# Designing a minibinder for a DinB family protein

The target is a DinB family protein from unclassified Chloroflexota.

Target sequence: MPSPLPPASEAWRNSITARITAINDMLDMAAADLTLEQMNHVERKGVLPIAFSLIHVVGGQDRNVSRFITRTPSLWESGDWKRKVGLVGEPPMRGTPMADAEKIRFGNADAWRGYQAAVFAKTENALANAPLEVFDRDAFDGKRPDDLKGGFLAMLVPSGTIRVREIIEAYIFQHAARHLGEIEHARALVGLGGLS

Starting binder sequence: SYEFYDSLRKKIKKAKDYGDYSFYYQLFLMMSMLEAFYIRYLEDKGIDVNDPKVMEKIQQKSYEKALEYLRENYDDDDFDFDFDDFDFDDIL

Every structure and binding effect described here is computed, and none is measured.

## Helix 2 and the binder's N-terminal end

Q: In what direction, if any, would the binder swaps Tyr21Lys, Phe28Arg and Ser32Thr move predicted binding?

A: Sharply downward, leaving no reliable bound arrangement. In helix 2, Tyr21 lies against target Glu184 and Leu195, Phe28 against Arg19, Ala22, Ile23 and Phe173, and Ser32 against Phe173. A positive charge probably suits Phe28's largely nonpolar site poorly, but this step cannot separate the swaps.

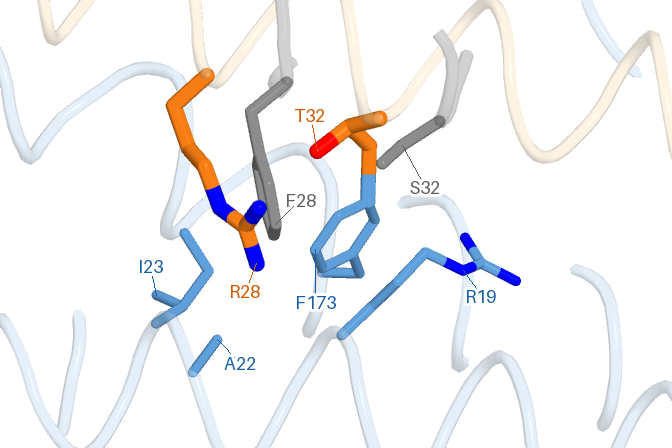
Phe28Arg and Ser32Thr near target Arg19, Ala22, Ile23 and Phe173, with old side chains gray, new ones orange and target residues blue. Here and below, any dashes link polar atoms that lie close in one sampled model; the discussion ignores those that don't recur across predictions.

Q: Does Tyr21Phe alone impair predicted binding?

A: Yes, binding is predicted to weaken. Without its hydroxyl, the ring still meets target Glu184 and Leu195, so local contacts offer little explanation. Elsewhere, binder Lys13 loses its salt bridge to target Asp25. The starting design stays.

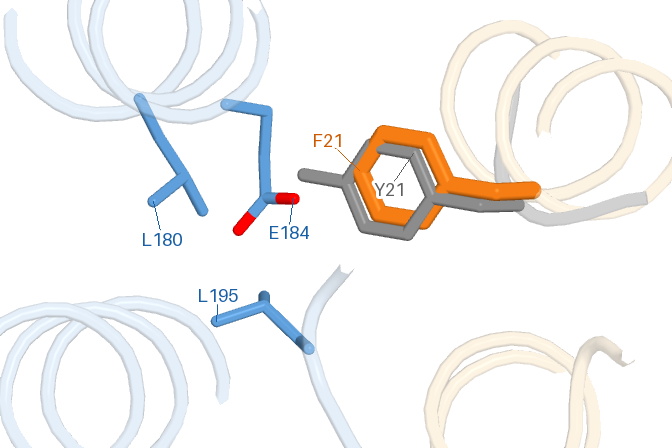
Tyr21Phe beside target Leu180, Glu184 and Leu195.

Q: Is the Phe37Leu variant predicted to bind more tightly than the best design so far?

A: Yes, more tightly, and the swap is kept. Like the ring it replaces in helix 2, leucine rests on target Phe152, Met155 and Leu156. A smaller hydrophobic side chain may fit this oily patch more comfortably.

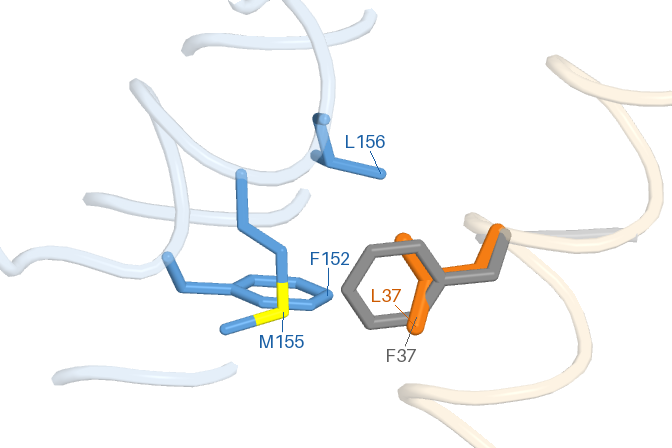
Phe37Leu beside target Phe152, Met155 and Leu156.

Q: Where does a variant with Tyr2Asn, Tyr5Trp and Val49Ile stand in predicted binding?

A: Far behind the best design so far. Loop residue Tyr2 covers target Asn14 and Ser15, whereas asparagine only grazes Ala18. Trp5, in helix 1, keeps the contact with target Arg19, and loop position 49 stays peripheral. Losing the ring at position 2 may matter, though no swap is isolated.

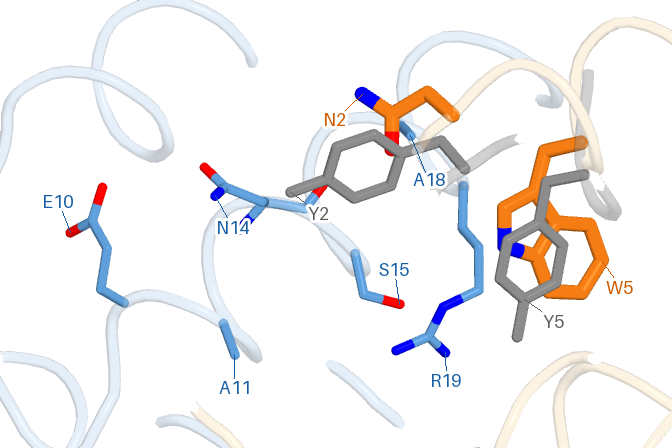
Tyr2Asn and Tyr5Trp near target Asn14, Ser15, Ala18 and Arg19.

Q: Do Tyr21Phe, Tyr25Leu and Asp44Glu together improve predicted recognition of the target?

A: Yes, recognition improves, and all three are carried forward. Phe21 adds target Leu180 and Leu195 to its contact with Glu184. Leu25 retains Leu180 but gives up the tyrosine's contacts with Ile23, Met26 and Ala177, including a backbone hydrogen bond. Position 44 remains marginal. Since Tyr21Phe alone fared worse earlier, its value may depend on its surroundings, perhaps on a smaller neighbour one helical turn away.

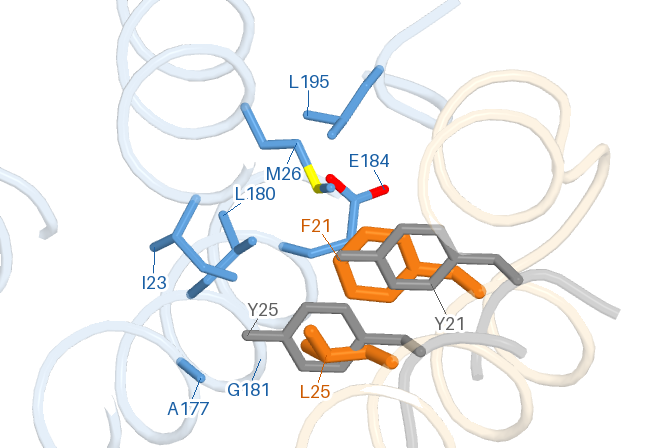
Tyr25Leu and Tyr21Phe near target Met26, Ala177, Leu180, Glu184 and Leu195.

## Positions 36 to 43 and the N-terminal loop

Q: Which way, if any, would Leu37Ile move predicted binding?

A: Neither way; it stays about level, and leucine remains. Isoleucine keeps target Phe152 and Met155 while letting go of Leu156. The patch seems to accept either aliphatic shape.

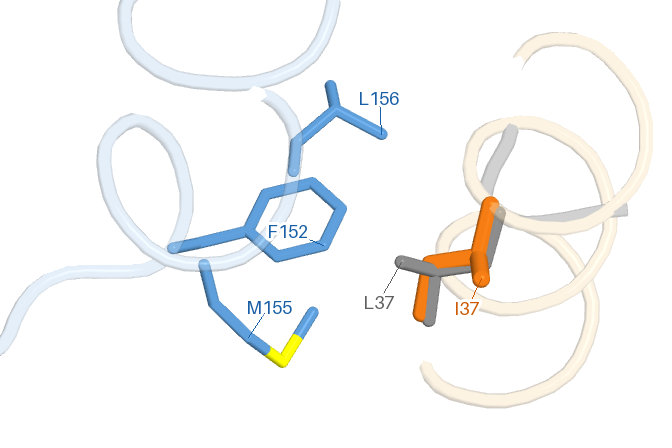
Leu37Ile beside target Phe152, Met155 and Leu156.

Q: Does Ala36His impair predicted binding?

A: Yes, severely. Ala36 sits against target Leu156 and Glu169. Histidine keeps Leu156 and forms a hydrogen bond with Glu166, but binder Met33 and Leu37 both lose target Phe152. The bulkier side chain probably props helix 2 away from the hydrophobic patch.

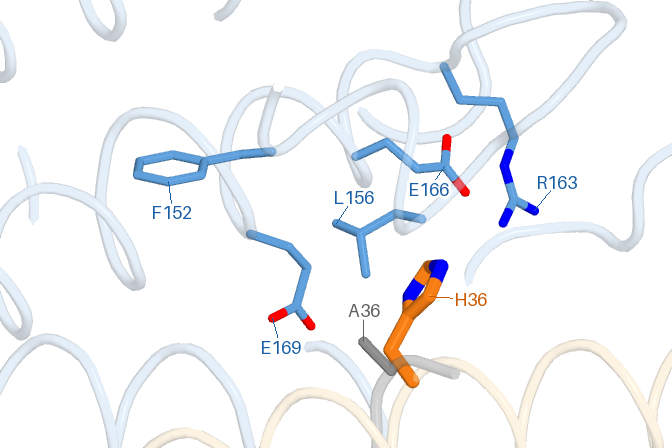
Ala36His near target Phe152, Leu156, Glu166 and Glu169.

Q: Is the Tyr2Phe variant expected to bind more tightly than the best design so far?

A: No, about as tightly, so tyrosine stays. Phenylalanine still covers target Asn14 and Ser15 but loses the hydrogen bond to the Ala11 backbone. That bond appears dispensable.

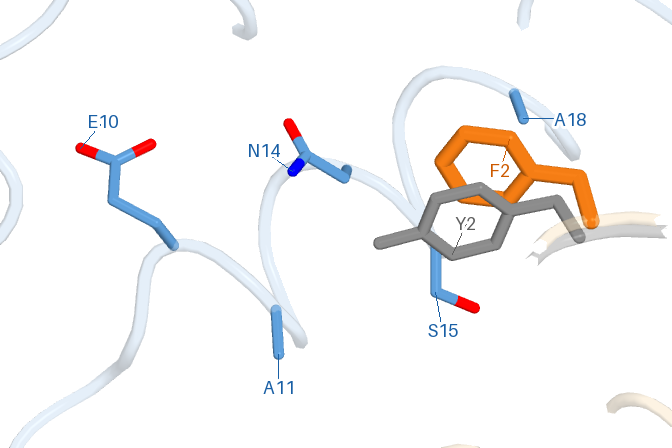
Tyr2Phe near target Ala11, Asn14 and Ser15.

Q: Where does the Arg40Glu variant stand in predicted binding?

A: Far behind the best design so far. Arg40, in helix 2, touches target Val157 and pairs with Glu166, despite lying near the positive Arg163. Glutamate reverses this, pairing with Arg163 while facing the negative Glu166. The result suggests that Glu166 is the more valuable partner, although lost packing may contribute.

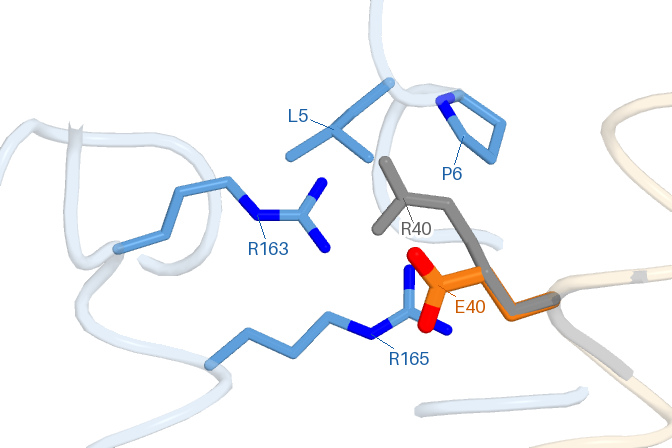
Arg40Glu near target Arg163 and Arg165, with the old binder laid onto the new pose.

Q: Do Tyr2Trp, Leu37Glu and Glu43Phe improve predicted recognition?

A: No, it worsens greatly, and the model cannot place the binder with confidence. Trp2 enlarges the ring beside target Asn14, Glu37 brings charge to the Phe152 patch, and Phe43 cannot reproduce Glu43's salt bridges to target Arg163 and Arg165. Any of these could contribute.

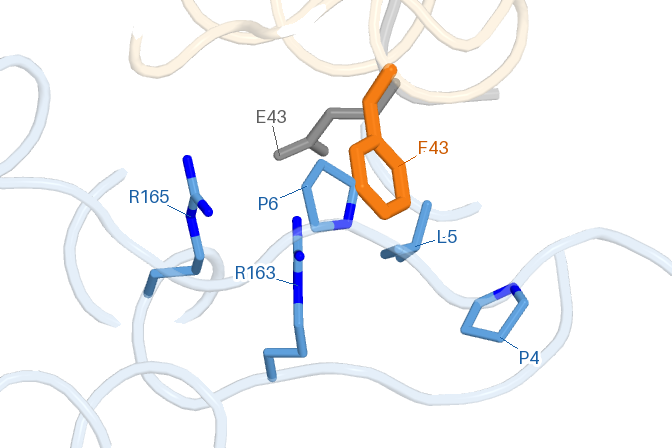
Glu43Phe near target Pro6, Arg163 and Arg165, with the variant laid onto the earlier design's pose.

## Polar positions along helix 2

Q: In what direction, if any, would Glu35Arg, Ile39Gln and Arg40Met move predicted binding?

A: Steeply downward, with no trustworthy complex. Glu35 forms a hydrogen bond with target Ser15 and a salt bridge with Arg19, which an arginine would probably repel. Met40 cannot pair with target Glu166, while Ile39 only brushes Trp12 and Arg165. The charge changes are the likelier causes, though neither is isolated here.

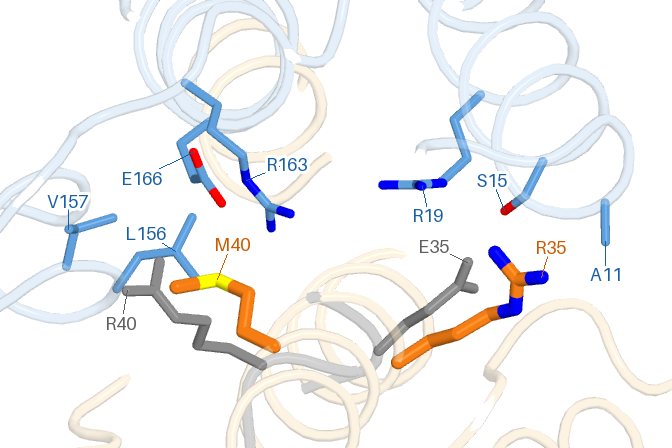
Arg40Met and Glu35Arg near target Ser15, Arg19 and Glu166, with the variant laid onto the earlier design's pose.

Q: Does Ser32Glu impair predicted binding?

A: Yes, drastically; no dependable bound structure emerges. The small serine nestles against target Phe173. Glutamate probably needs more room and would bury a charge beside that ring, near target Glu169.

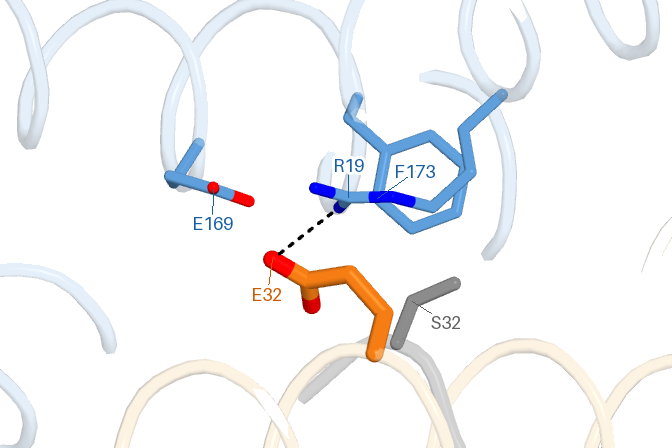
Ser32Glu near target Arg19, Glu169 and Phe173.

Q: Is a variant with Tyr2Asn, Arg40Phe and Asn50Asp predicted to bind more tightly than the best design so far?

A: No, less tightly. Asn2 has no lasting hold on the target. Phe40 packs against target Trp12, Leu156 and Arg165 but gives up the Glu166 salt bridge, and loop residue 50 shifts its hydrogen bond from target Ser9 to the Ala11 backbone. Binder Glu35 also loses its bridge to target Arg19. The new packing apparently cannot offset the combined losses.

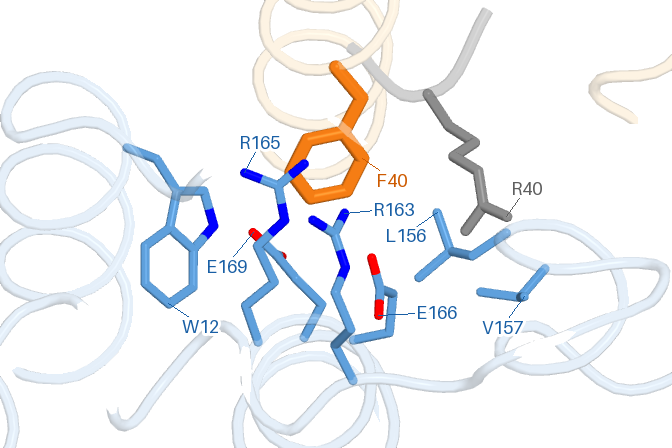
Arg40Phe near target Trp12, Leu156, Arg165 and Glu166.

Q: Where does the Glu35Gln variant stand in predicted binding?

A: Far behind the best design so far. Glutamine has nearly the same shape and keeps the hydrogen bond to target Ser15, but the salt bridge to Arg19 disappears. This points strongly to the negative charge as the feature that matters.

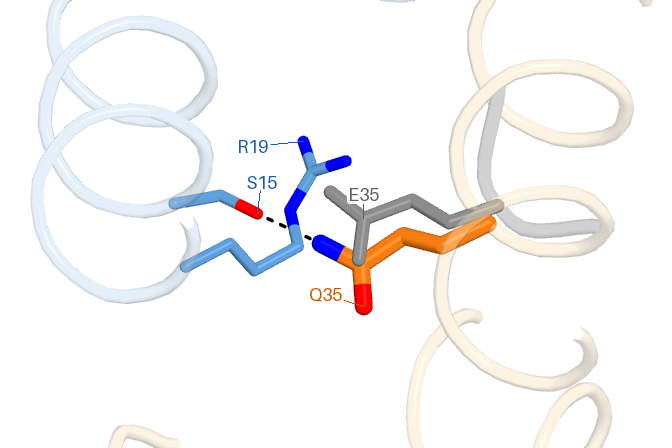
Glu35Gln beside target Ser15 and Arg19.

## Helix 2 and its neighbouring helices

Q: Does Leu37Glu alone improve predicted recognition?

A: No, it becomes much worse. Glutamate keeps no stable contact where leucine meets target Phe152, Met155 and Leu156, and binder Glu35 loses its bridge to target Arg19. A carboxylate is costly to strip of water, and this nonpolar patch probably offers nothing in return.

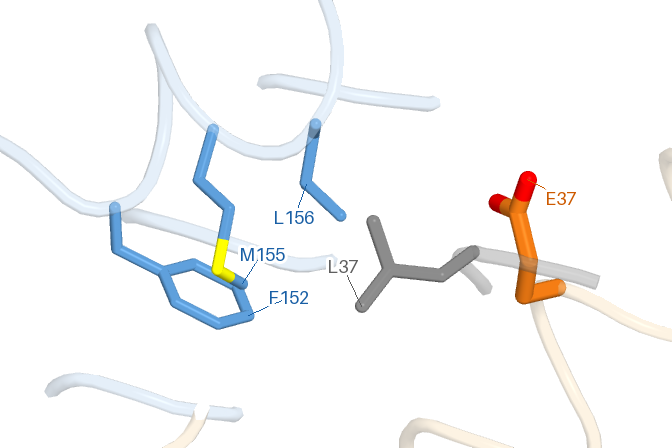
Leu37Glu beside target Phe152, Met155 and Leu156.

Q: Which way, if any, would Tyr18Arg, Glu44Tyr and Met55Gly move predicted binding?

A: Far downward. In helix 2, Arg18 keeps the tyrosine's packing against target Glu184 and His185, adding a salt bridge and a hydrogen bond, while position 44 stays peripheral. Gly55 loses methionine's contact with target Ala11 and may loosen helix 3. Binder Glu35 again parts from target Arg19, and Ala36 loses its packing. No single swap can be blamed.

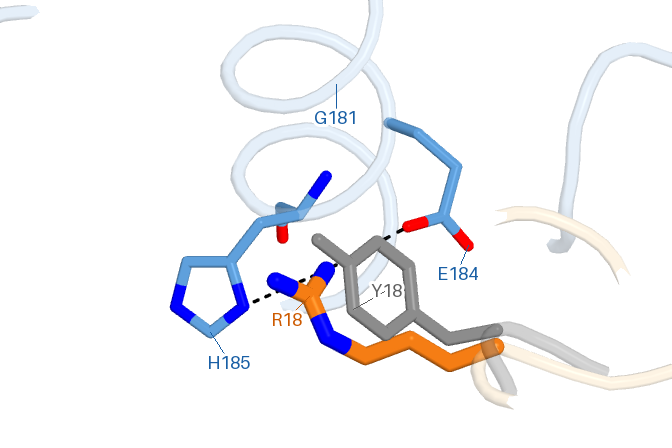
Tyr18Arg near target Gly181, Glu184 and His185.

Q: Does Arg9His impair predicted binding?

A: No, it improves predicted binding, and the swap is kept. In helix 1, Arg9 lies against target Ala22 and Met26. Histidine preserves that packing and also meets Asp25 with a hydrogen bond, while binder Lys13 gains contact with Met26. A compact polar ring seems to suit this mixed surface.

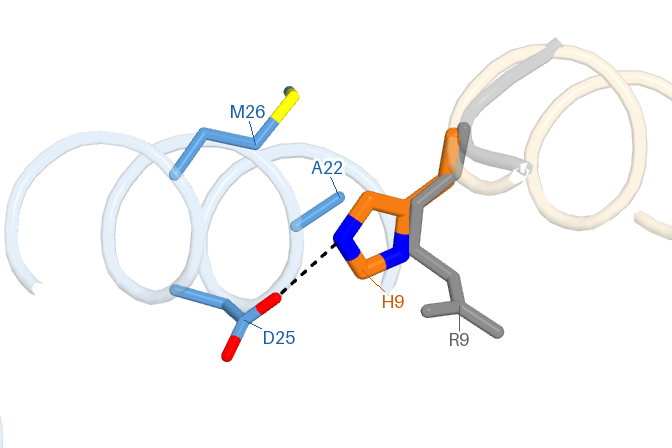
Arg9His beside target Ala22, Asp25 and Met26.

## What this target wants from a binder

The best design overall carries Arg9His, Tyr21Phe, Tyr25Leu, Phe37Leu and Asp44Glu. Its interface is modelled with confidence, and its predicted binding is far better than that of the starting design.

Final binder sequence: SYEFYDSLHKKIKKAKDYGDFSFYLQLFLMMSMLEALYIRYLEEKGIDVNDPKVMEKIQQKSYEKALEYLRENYDDDDFDFDFDDFDFDDIL

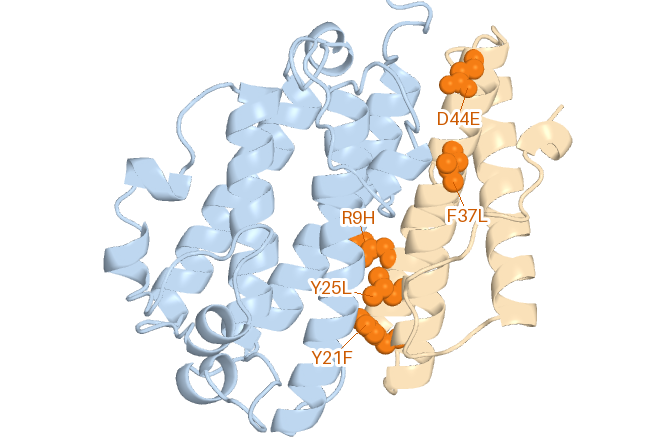
The final complex, with the target pale blue, the binder pale orange and side chains that differ from the start as orange spheres.

The predictions favor an interface carried mainly by binder helix 2. Position 37 wants leucine or isoleucine against target Phe152, Met155 and Leu156, while positions 32 and 36 appear to need small side chains. Phe21 and Leu25 suit the surface around target Leu180, though their support comes from a combined step.

The favored charges are Glu35 opposite target Arg19 and Arg40 opposite target Glu166. Phe28 beside target Phe173, and Glu43 beside target Arg163 and Arg165, also look worth keeping, although neither is tested alone. Outside helix 2, the predictions favor histidine at position 9 near target Asp25 and accept tyrosine or phenylalanine at position 2.

They argue against glutamate at 32 or 37, bulk at 36, neutralizing Glu35 and reversing the charge of Arg40. A new hydrogen bond or salt bridge is no guarantee of better predicted binding when it displaces the packing and charge pairs already in place.